The target is the IIA component of a cellobiose-specific phosphotransferase system (PTS) from Enterococcus. The site considered here spans helical stretches and a connecting loop, where nonpolar side chains lie among polar and charged ones.

Target sequence: MDSEKIQEISFELILASGDARTMIHQAFEQMRISSCQEAQELLDTANDSLVKAHRIQSKMLQEYASGTSFTCDILLIHAQDHLMTTMTLREVALEMLRIYQKMNRLEEAIQCRSADGE

Starting minibinder, 92 residues: SSFLKVMKSFFEVVKARAQNPLELIVPMRLFAADYFYHIRYGGDYDDDDEEDDPEELRAVYIEIMTTLAKKLAKRLKEEAKTNPALAAFLNQ

Modelled complex:
Amino acid sequence: MDSEKIQEISFELILASGDARTMIHQAFEQMRISSCQEAQELLDTANDSLVKAHRIQSKMLQEYASGTSFTCDILLIHAQDHLMTTMTLREVALEMLRIYQKMNRLEEAIQCRSADGE
Amino acid sequence: SSFLKVMKSFFEVVKARAQNPLELIVPMRLFAADYFYHIRYGGDYDDDDEEDDPEELRAVYIEIMTTLAKKLAKRLKEEAKTNPALAAFLNQ
């Protein structure tokens, strides 16, 4: 695979990871204002970008297995790191969403109890 | 299944190809990324009626990565004979 193709793939991976990361940060913003349904939808949409990026990597592996040679390319390595860290960030964001959902239910229960006691 | 076949095909290519450690870096990273993605999310992408045995996938993965690590270590040992900085690094 020539250098220009590797660069195109690398930028495609970086862009897809960047789109997902933007949506993940927007999901954190929604969590902070108790919009957990919107946060979940953003995290699901972010996954679509990550799936697309993974399929590009899978195709590259298949091309290598079919006889294509790759040189060590620092931009491609960097792009793979972007994808991996973004996937991890989404997994953490999903756990954070569960925490916010539990906090919201607990807060509602406390407010109902206070209203009844008064 | 199609992912186990990809793993075995990759292993045959690794066994047959040149021993330059730098040529293995990108393929190794692609392979590791695919393996861990498949283990975590494989159910979403496996449209075949046959499911891969997770223990067999793990065993093949370990064999491939061990083989790659041995090739890399052997080459780095040879390079260190004429590269003092690399020899010092390997002795840490």
């Amino acid at each position: 695979m020539d250098s220009e193709k590797i660069q195109e793939i690398s930028f495609e991976l970086i862009l897809a990871s960047g789109d997902a990361r933007t949506m993940i940060h927007q999901a954190f913003e929604q969590m902070r204002i108790s919009s957990c349904q919107e946060a979940q939808e953003l995290l699901d949409t972010a996954n679509d970008s990550l799936v697309k990026a993974h399929r590009i990597q899978s195709k590259m592996l298949q091309e290598y297995a079919s006889g294509t040679s790759f040189t060590c390319d620092i931009l491609l390595i960097h792009a793979q790191d972007h994808l991996m860290t973004t996937m991890t960030l989404r997994e953490v964001a999903l756990e954070m969403l569960r925490i916010y959902q539990k906090m919201n239910r607990l807060e509602e229960a406390i407010q109902c109890r206070s209203a009844d006691g008064e | 299944s199609s992912f186990l076949k990809v793993m075995k095909s990759f292993f045959e290519v690794v066994k047959a190809r040149a021993q330059n450690p730098l040529e293995l870096i990108v393929p190794m990273r692609l392979f590791a990324a695919d393996y861990f993605y498949h283990i975590r999310y494989g159910g979403d992408y496996d449209d075949d009626d046959e499911e891969d045995d997770p223990e067999e996938l793990r065993a093949v993965y370990i064999e491939i990565m061990t083989t790659l690590a041995k090739k890399l270590a052997k080459r780095l040992k040879e390079e260190a004979k004429t590269n003092p900085a690399l020899a010092a690094f390997l002795n840490q």

Nothing here is measured in a lab; structures and outcomes alike are computer predictions. Each candidate is made from, and compared with, the best binder so far, called the parent. Substitutions always refer to the binder.

Q: What does V26T do in the binder's second helix?

A: Predicted binding is about the same, and the starting design stays the parent. Threonine keeps valine's branched shape but trades a methyl for a hydroxyl. Neither design can be placed reliably on the target, so contacts cannot be compared.

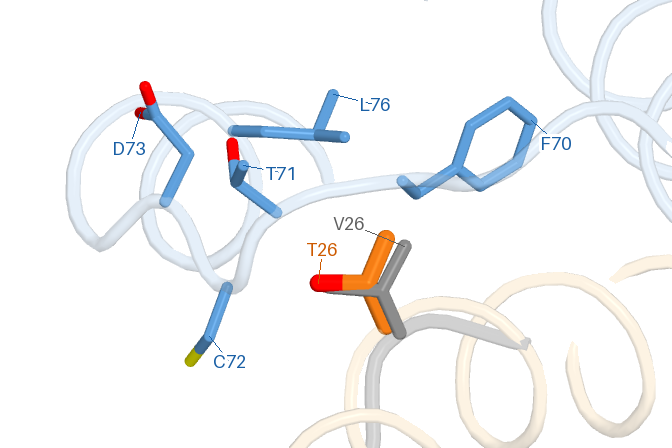
V26T, with the old side chain gray, the new one orange, and target residues including Phe70, Cys72 and Leu76 blue. These views use one predicted model apiece and draw its polar contacts as dashes; the text counts only contacts that most of the models share.

Q: How do V13I in the first helix and L30H in the second fare together?

A: They weaken predicted binding. Isoleucine adds bulk, while histidine replaces a nonpolar side chain with a polar ring. Without a dependable model of either complex, the cause stays open.

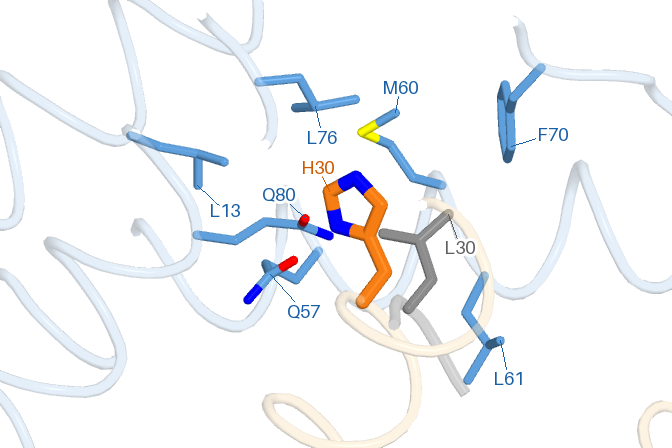
L30H near target residues Gln57, Met60 and Leu61.

Q: What follows from R40S in the second helix?

A: There is little change in predicted binding, and the parent stays. A long, positive side chain becomes short and neutral, and the binder's placement remains uncertain.

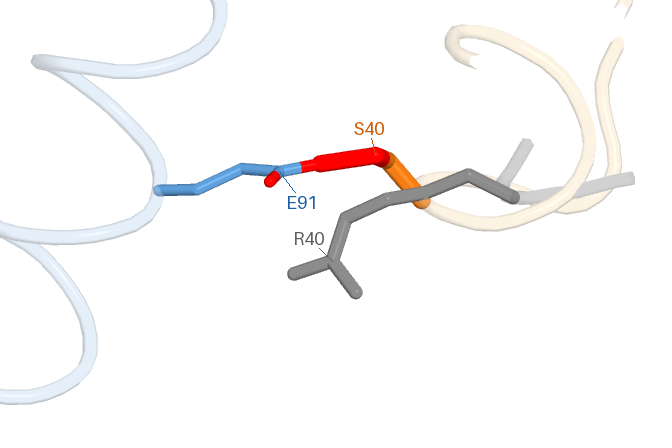
R40S with target Glu91.

Q: What about Y41K in the second helix with Y45Q in a loop?

A: Predicted binding holds roughly level, and neither substitution is kept. Both aromatic rings give way to flexible polar side chains, with no settled interface before or after.

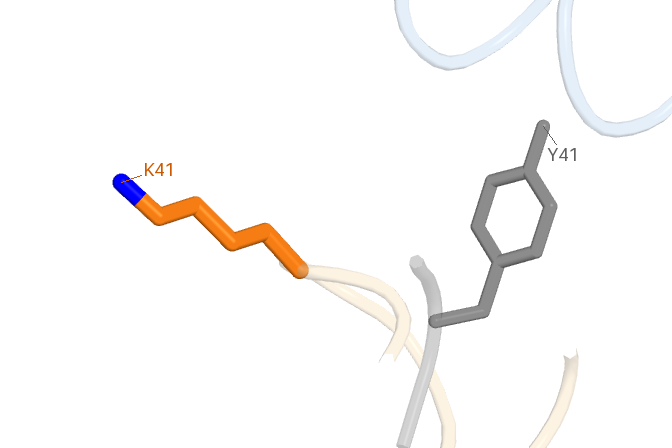
Y41K, with the old binder laid onto the new pose and no target residue close enough to draw.

Q: How does a candidate with R17N in a loop and D34L in the second helix compare?

A: Its predicted binding is weaker. Each substitution removes a charge, but the modelled complexes are too uncertain to show which matters.

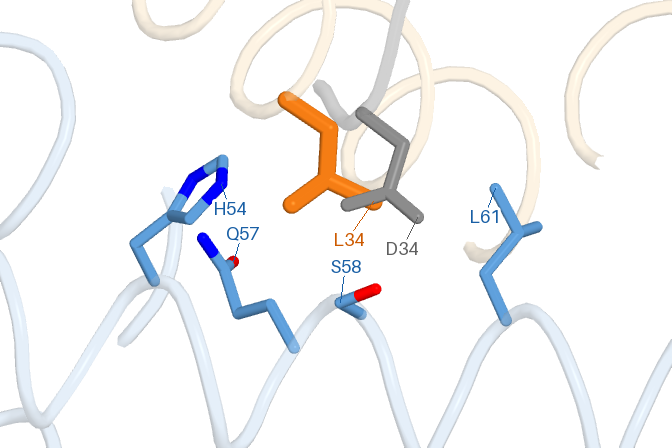
D34L near target His54, Gln57, Ser58 and Leu61.

Q: What happens when F10L in the first helix joins E23F and V26I in the second?

A: Weaker binding is predicted. The binder loses a ring at position 10, swaps an acid for a ring at 23 and grows slightly at 26. There are no trustworthy contacts to explain the result.

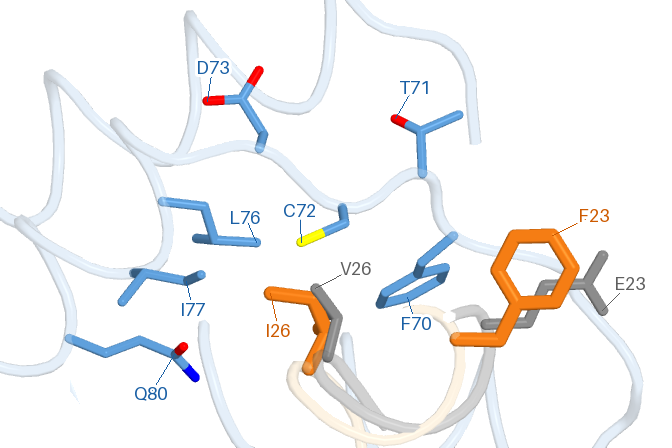
V26I and E23F near target Cys72, Leu76 and Ile77.

Q: What comes of V6I in the first helix with D34N in the second?

A: Predicted binding is stronger, and this candidate becomes the parent. The binder now takes a well-defined position. Its Ile6 rests against target Leu61 and Gln62, while its Asn34 hydrogen-bonds to the backbone of target Gln57 and lies against Ser58 and Leu61. Unlike aspartate, asparagine has a side chain that can donate a hydrogen bond to a backbone carbonyl, and isoleucine offers more nonpolar surface than valine. Either could help, but their effects are not separated.

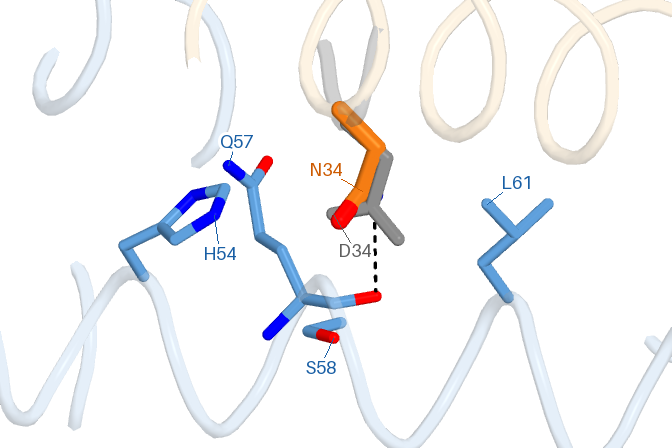
D34N beside target His54, Gln57, Ser58 and Leu61.

Q: What is the effect of F3V in the first helix?

A: Predicted binding weakens. Binder Phe3 only grazes target Leu61, yet with valine the binder's placement becomes uncertain. So slight a contact hardly explains the loss; the ring may instead support the binder's own fold.

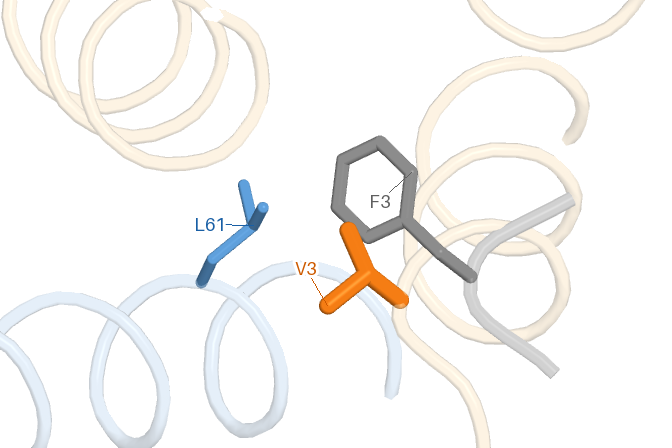
F3V with target Leu61.

Q: How do V13L and L30I compare with the parent?

A: Binding is predicted to be far weaker. In the parent, binder Val13 meets target Tyr64 and Ala65, and binder Leu30 nestles among target Gln57, Met60, Leu61 and Phe70. The candidate has no dependable fit. Both substitutions preserve nonpolar character, suggesting that shape matters at one or both positions.

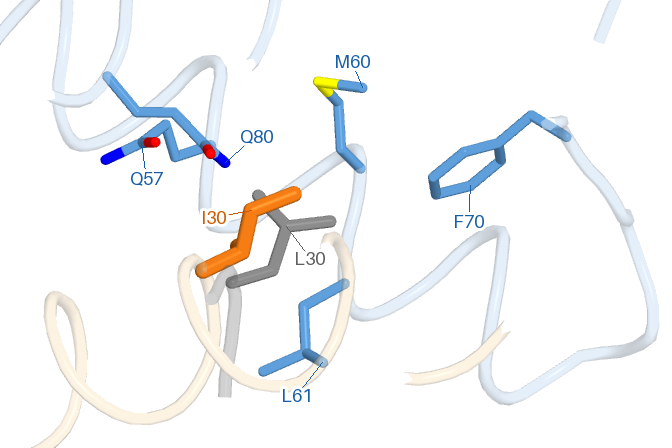
L30I among target Gln57, Met60, Leu61 and Phe70.

Q: What do R29K and N34F, both in the second helix, do together?

A: They make predicted binding much weaker, and the complex loses its defined arrangement. The parent's Arg29 forms a salt bridge with target Asp81 and hydrogen-bonds to target Gln80 and the Ile77 backbone. Lysine keeps that positive charge, whereas phenylalanine cannot reproduce the side-chain hydrogen bond of binder Asn34. This pair alone cannot assign the loss.

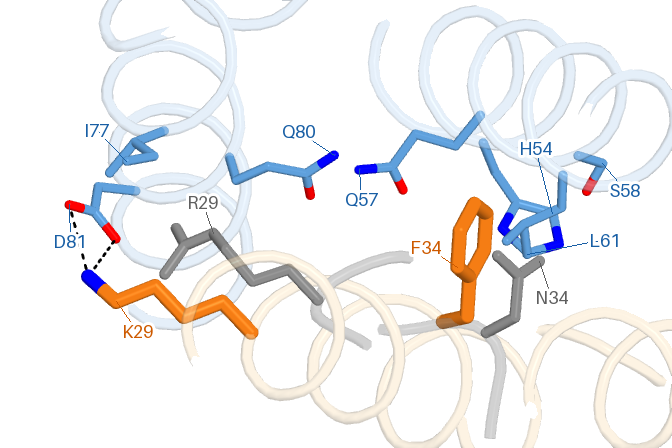
N34F and R29K with target residues including Gln57, Leu61 and Asp81.

Q: What results from combining F3L, R17F and N34Y?

A: Predicted binding is far weaker, with no reliable placement. The parent's Arg17 hydrogen-bonds to the target's loop backbone at Gly67 and Thr68, which a phenylalanine side chain cannot do. The candidate also puts a bulky ring at position 34 and removes one at 3, so any of the substitutions could contribute.

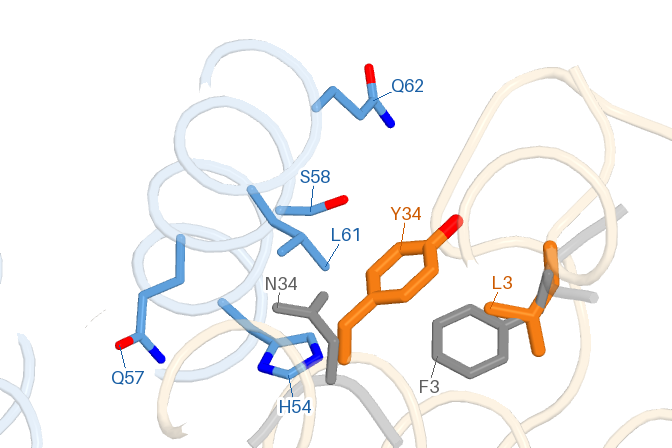
N34Y and F3L near target Gln57, Ser58, Leu61 and Gln62.

Q: What does R29K do alone?

A: It leaves predicted binding essentially unchanged, and the parent stays. Binder Lys29 lacks arginine's hydrogen bonds but lies along target Ile77 and Gln80 and keeps the salt bridge to Asp81. The charge therefore seems more important than those bonds, and N34F becomes the likelier cause of the loss when the two are paired.

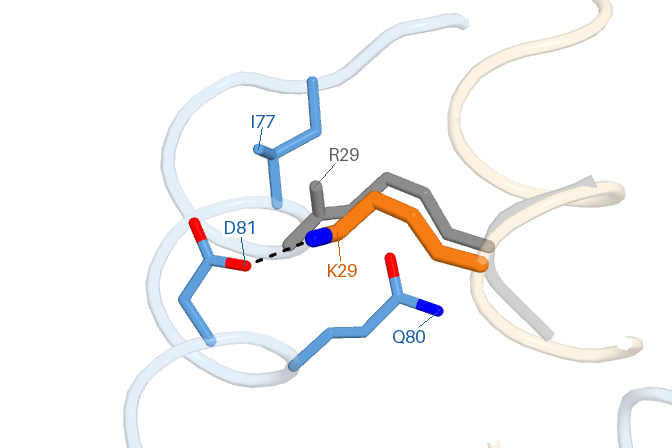
R29K with target Ile77, Gln80 and Asp81.

Q: How does the second helix respond to I25W with Y37S?

A: This candidate is weaker in predicted binding. Binder Trp25 keeps isoleucine's contact with target Ile77 and also reaches Cys72. Binder Ser37 touches target His54 and Met87, as tyrosine does, and adds a hydrogen bond to His54. Among other shifts, binder Val26 trades target Leu76 for Cys72, and binder Arg29 loses its hydrogen bonds. Losing tyrosine's broad surface may be costly, but tryptophan could also be responsible.

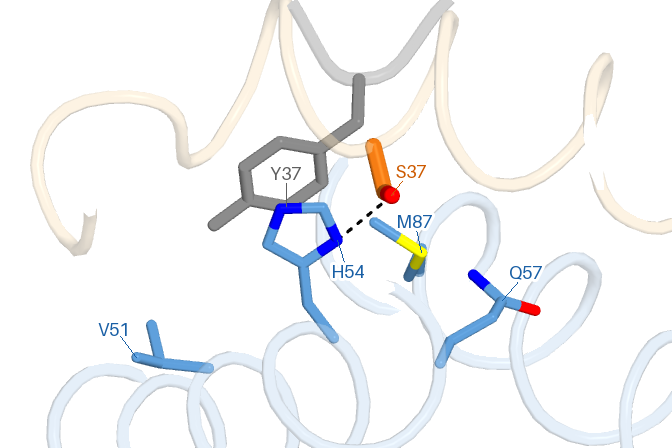
Y37S near target Val51, His54 and Met87.

Q: What happens with P27I in the second helix?

A: Predicted binding becomes far stronger, making this the new parent. Both proline and isoleucine lie against target Tyr64. Nearby, binder Glu23 gains a hydrogen bond to that tyrosine, and binder Leu22 reaches target Cys72 and Asp73, although some contacts from binder Val14, Arg17 and Arg29 disappear. Proline constrains the backbone and lacks the amide hydrogen used in helical bonding, so replacing it plausibly lets the helix settle better while keeping a nonpolar contact.

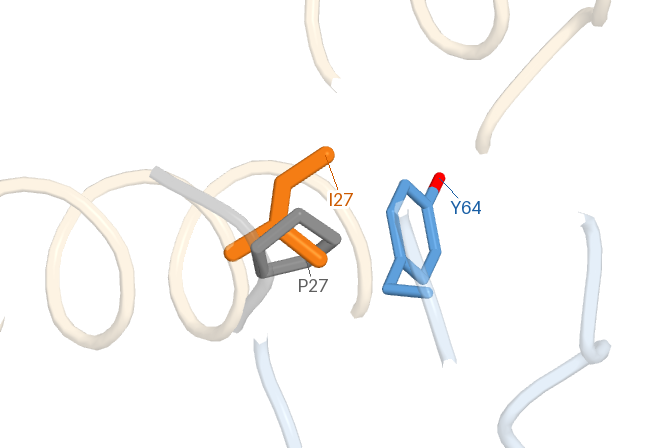
P27I beside target Tyr64.

Q: Where do I27F and Y41W leave the design?

A: Much weaker binding is predicted, and the binder's position is no longer clear. The parent's Ile27 meets target Tyr64, and its Tyr41 hydrogen-bonds to target Glu91. Phenylalanine may crowd the first spot, while tryptophan removes the hydroxyl at the second; neither effect is isolated.

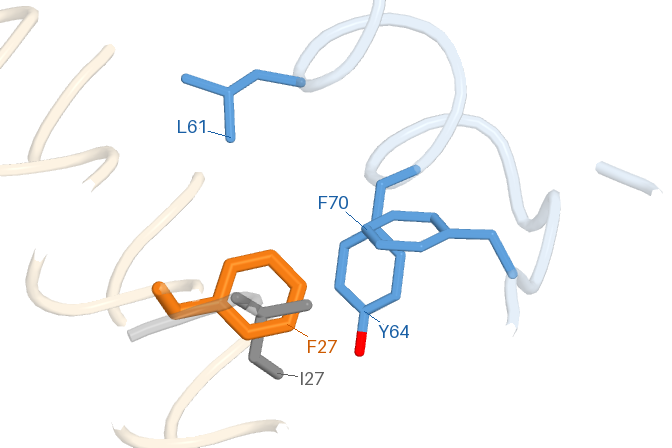
I27F near target Leu61, Tyr64 and Phe70.

Q: What is the outcome of R29D with Y41K?

A: Predicted binding is weaker. Binder Asp29 only brushes target Ile77 and Gln80, losing arginine's hydrogen bond to Gln80 and salt bridge to Asp81, which may now repel it. Binder Lys41 makes no lasting contact in place of tyrosine's bond to target Glu91. Both losses could matter.

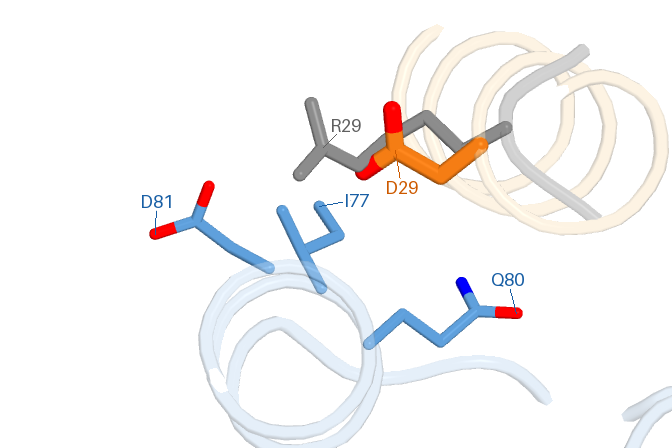
R29D with target Ile77, Gln80 and Asp81.

Q: How does Y37D fare?

A: It weakens predicted binding. Binder Asp37 still touches target His54 and gains a hydrogen bond to it, but loses tyrosine's contact with target Met87. Binder Ala33 also parts from target Met84. Together with the serine candidate, this suggests that a small polar side chain cannot make up for the ring's packing.

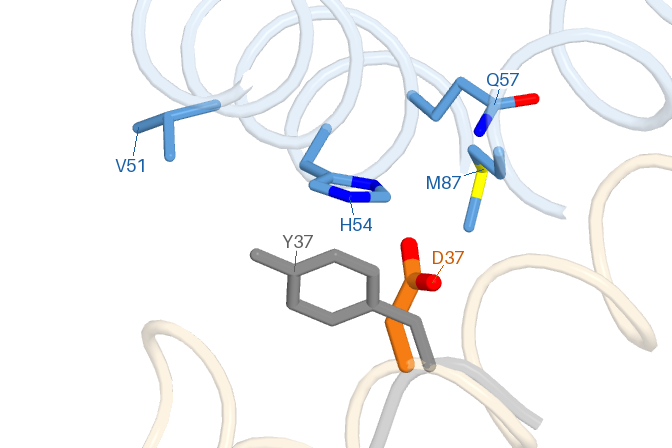
Y37D near target Val51, His54 and Met87.

Q: What does N34F do on its own?

A: Predicted binding is far weaker. Binder Phe34 lies against target Ser58 and Leu61, but asparagine's hydrogen bond to the target Gln57 backbone is gone. Binder Ile6 also loses target Leu61, and binder Ala33 loses target Met84. The ring probably disturbs a close fit suited to a compact amide, consistent with the weaker candidates carrying leucine or tyrosine here.

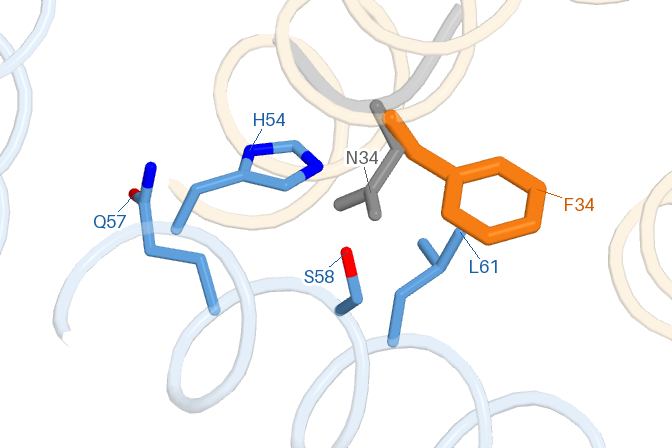
N34F beside target His54, Gln57, Ser58 and Leu61.

Q: What do R29K, A32W and A33L do together in the second helix?

A: They strengthen predicted binding, and all are carried forward. Binder Ala32 has no steady target contact, whereas Trp32 reaches target Met84. Binder Leu33 keeps alanine's contact with Met84 and adds target Gln57 and Leu83. Binder Lys29 loses the hydrogen bond to target Gln80, retains the Asp81 salt bridge and also meets Met84. Elsewhere, binder Arg17 and Tyr41 gain hydrogen bonds to target Tyr64 and Arg90, respectively, while binder Leu22 leaves target Cys72 and Asp73. Since R29K alone changes little in an earlier parent, fuller nonpolar packing at 32, 33 or both is the likely explanation.

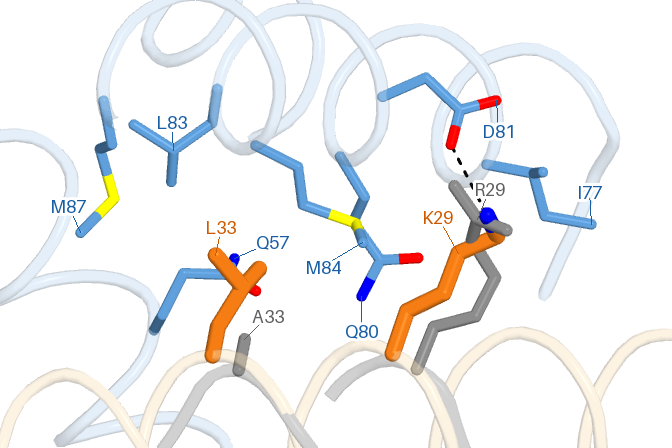
R29K and A33L among target Gln57, Asp81, Leu83 and Met84.

This candidate is the best overall, with far stronger predicted binding than the start and a confidently modelled interface. It carries V6I, P27I, R29K, A32W, A33L and D34N.

Final sequence: SSFLKIMKSFFEVVKARAQNPLELIVIMKLFWLNYFYHIRYGGDYDDDDEEDDPEELRAVYIEIMTTLAKKLAKRLKEEAKTNPALAAFLNQ

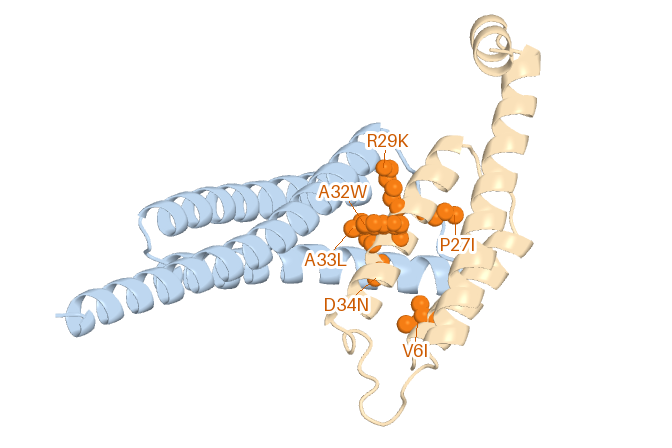
The final complex, with the target pale blue, the binder pale orange and side chains that differ from the start as orange spheres.

Against this target, the predictions favor a closely fitted nonpolar face with well-placed polar partners. The binder's first helix covers target Leu61, Tyr64 and Ala65 with Ile6, Phe10 and Val13. Its second helix carries most of the interface: Ile27 beside target Tyr64, Leu30 against target Met60 and Leu61, Trp32 and Leu33 around target Met84, and the Tyr37 ring over target His54 and Met87.

Among polar groups, they favor a compact hydrogen-bond donor at binder position 34 for the target Gln57 backbone, and either arginine or lysine at 29 for target Asp81. Binder Arg17 reaches the target's loop backbone, and binder Arg40 and Tyr41 engage target Glu91, though their separate value is unsettled. The predictions disfavor proline at binder position 27, an aromatic ring at 34, a small polar residue at 37 and valine at 3. Combined substitutions also suggest caution with an acid at 29, bulkier side chains at 27 and 41, and altered branching at 13 and 30.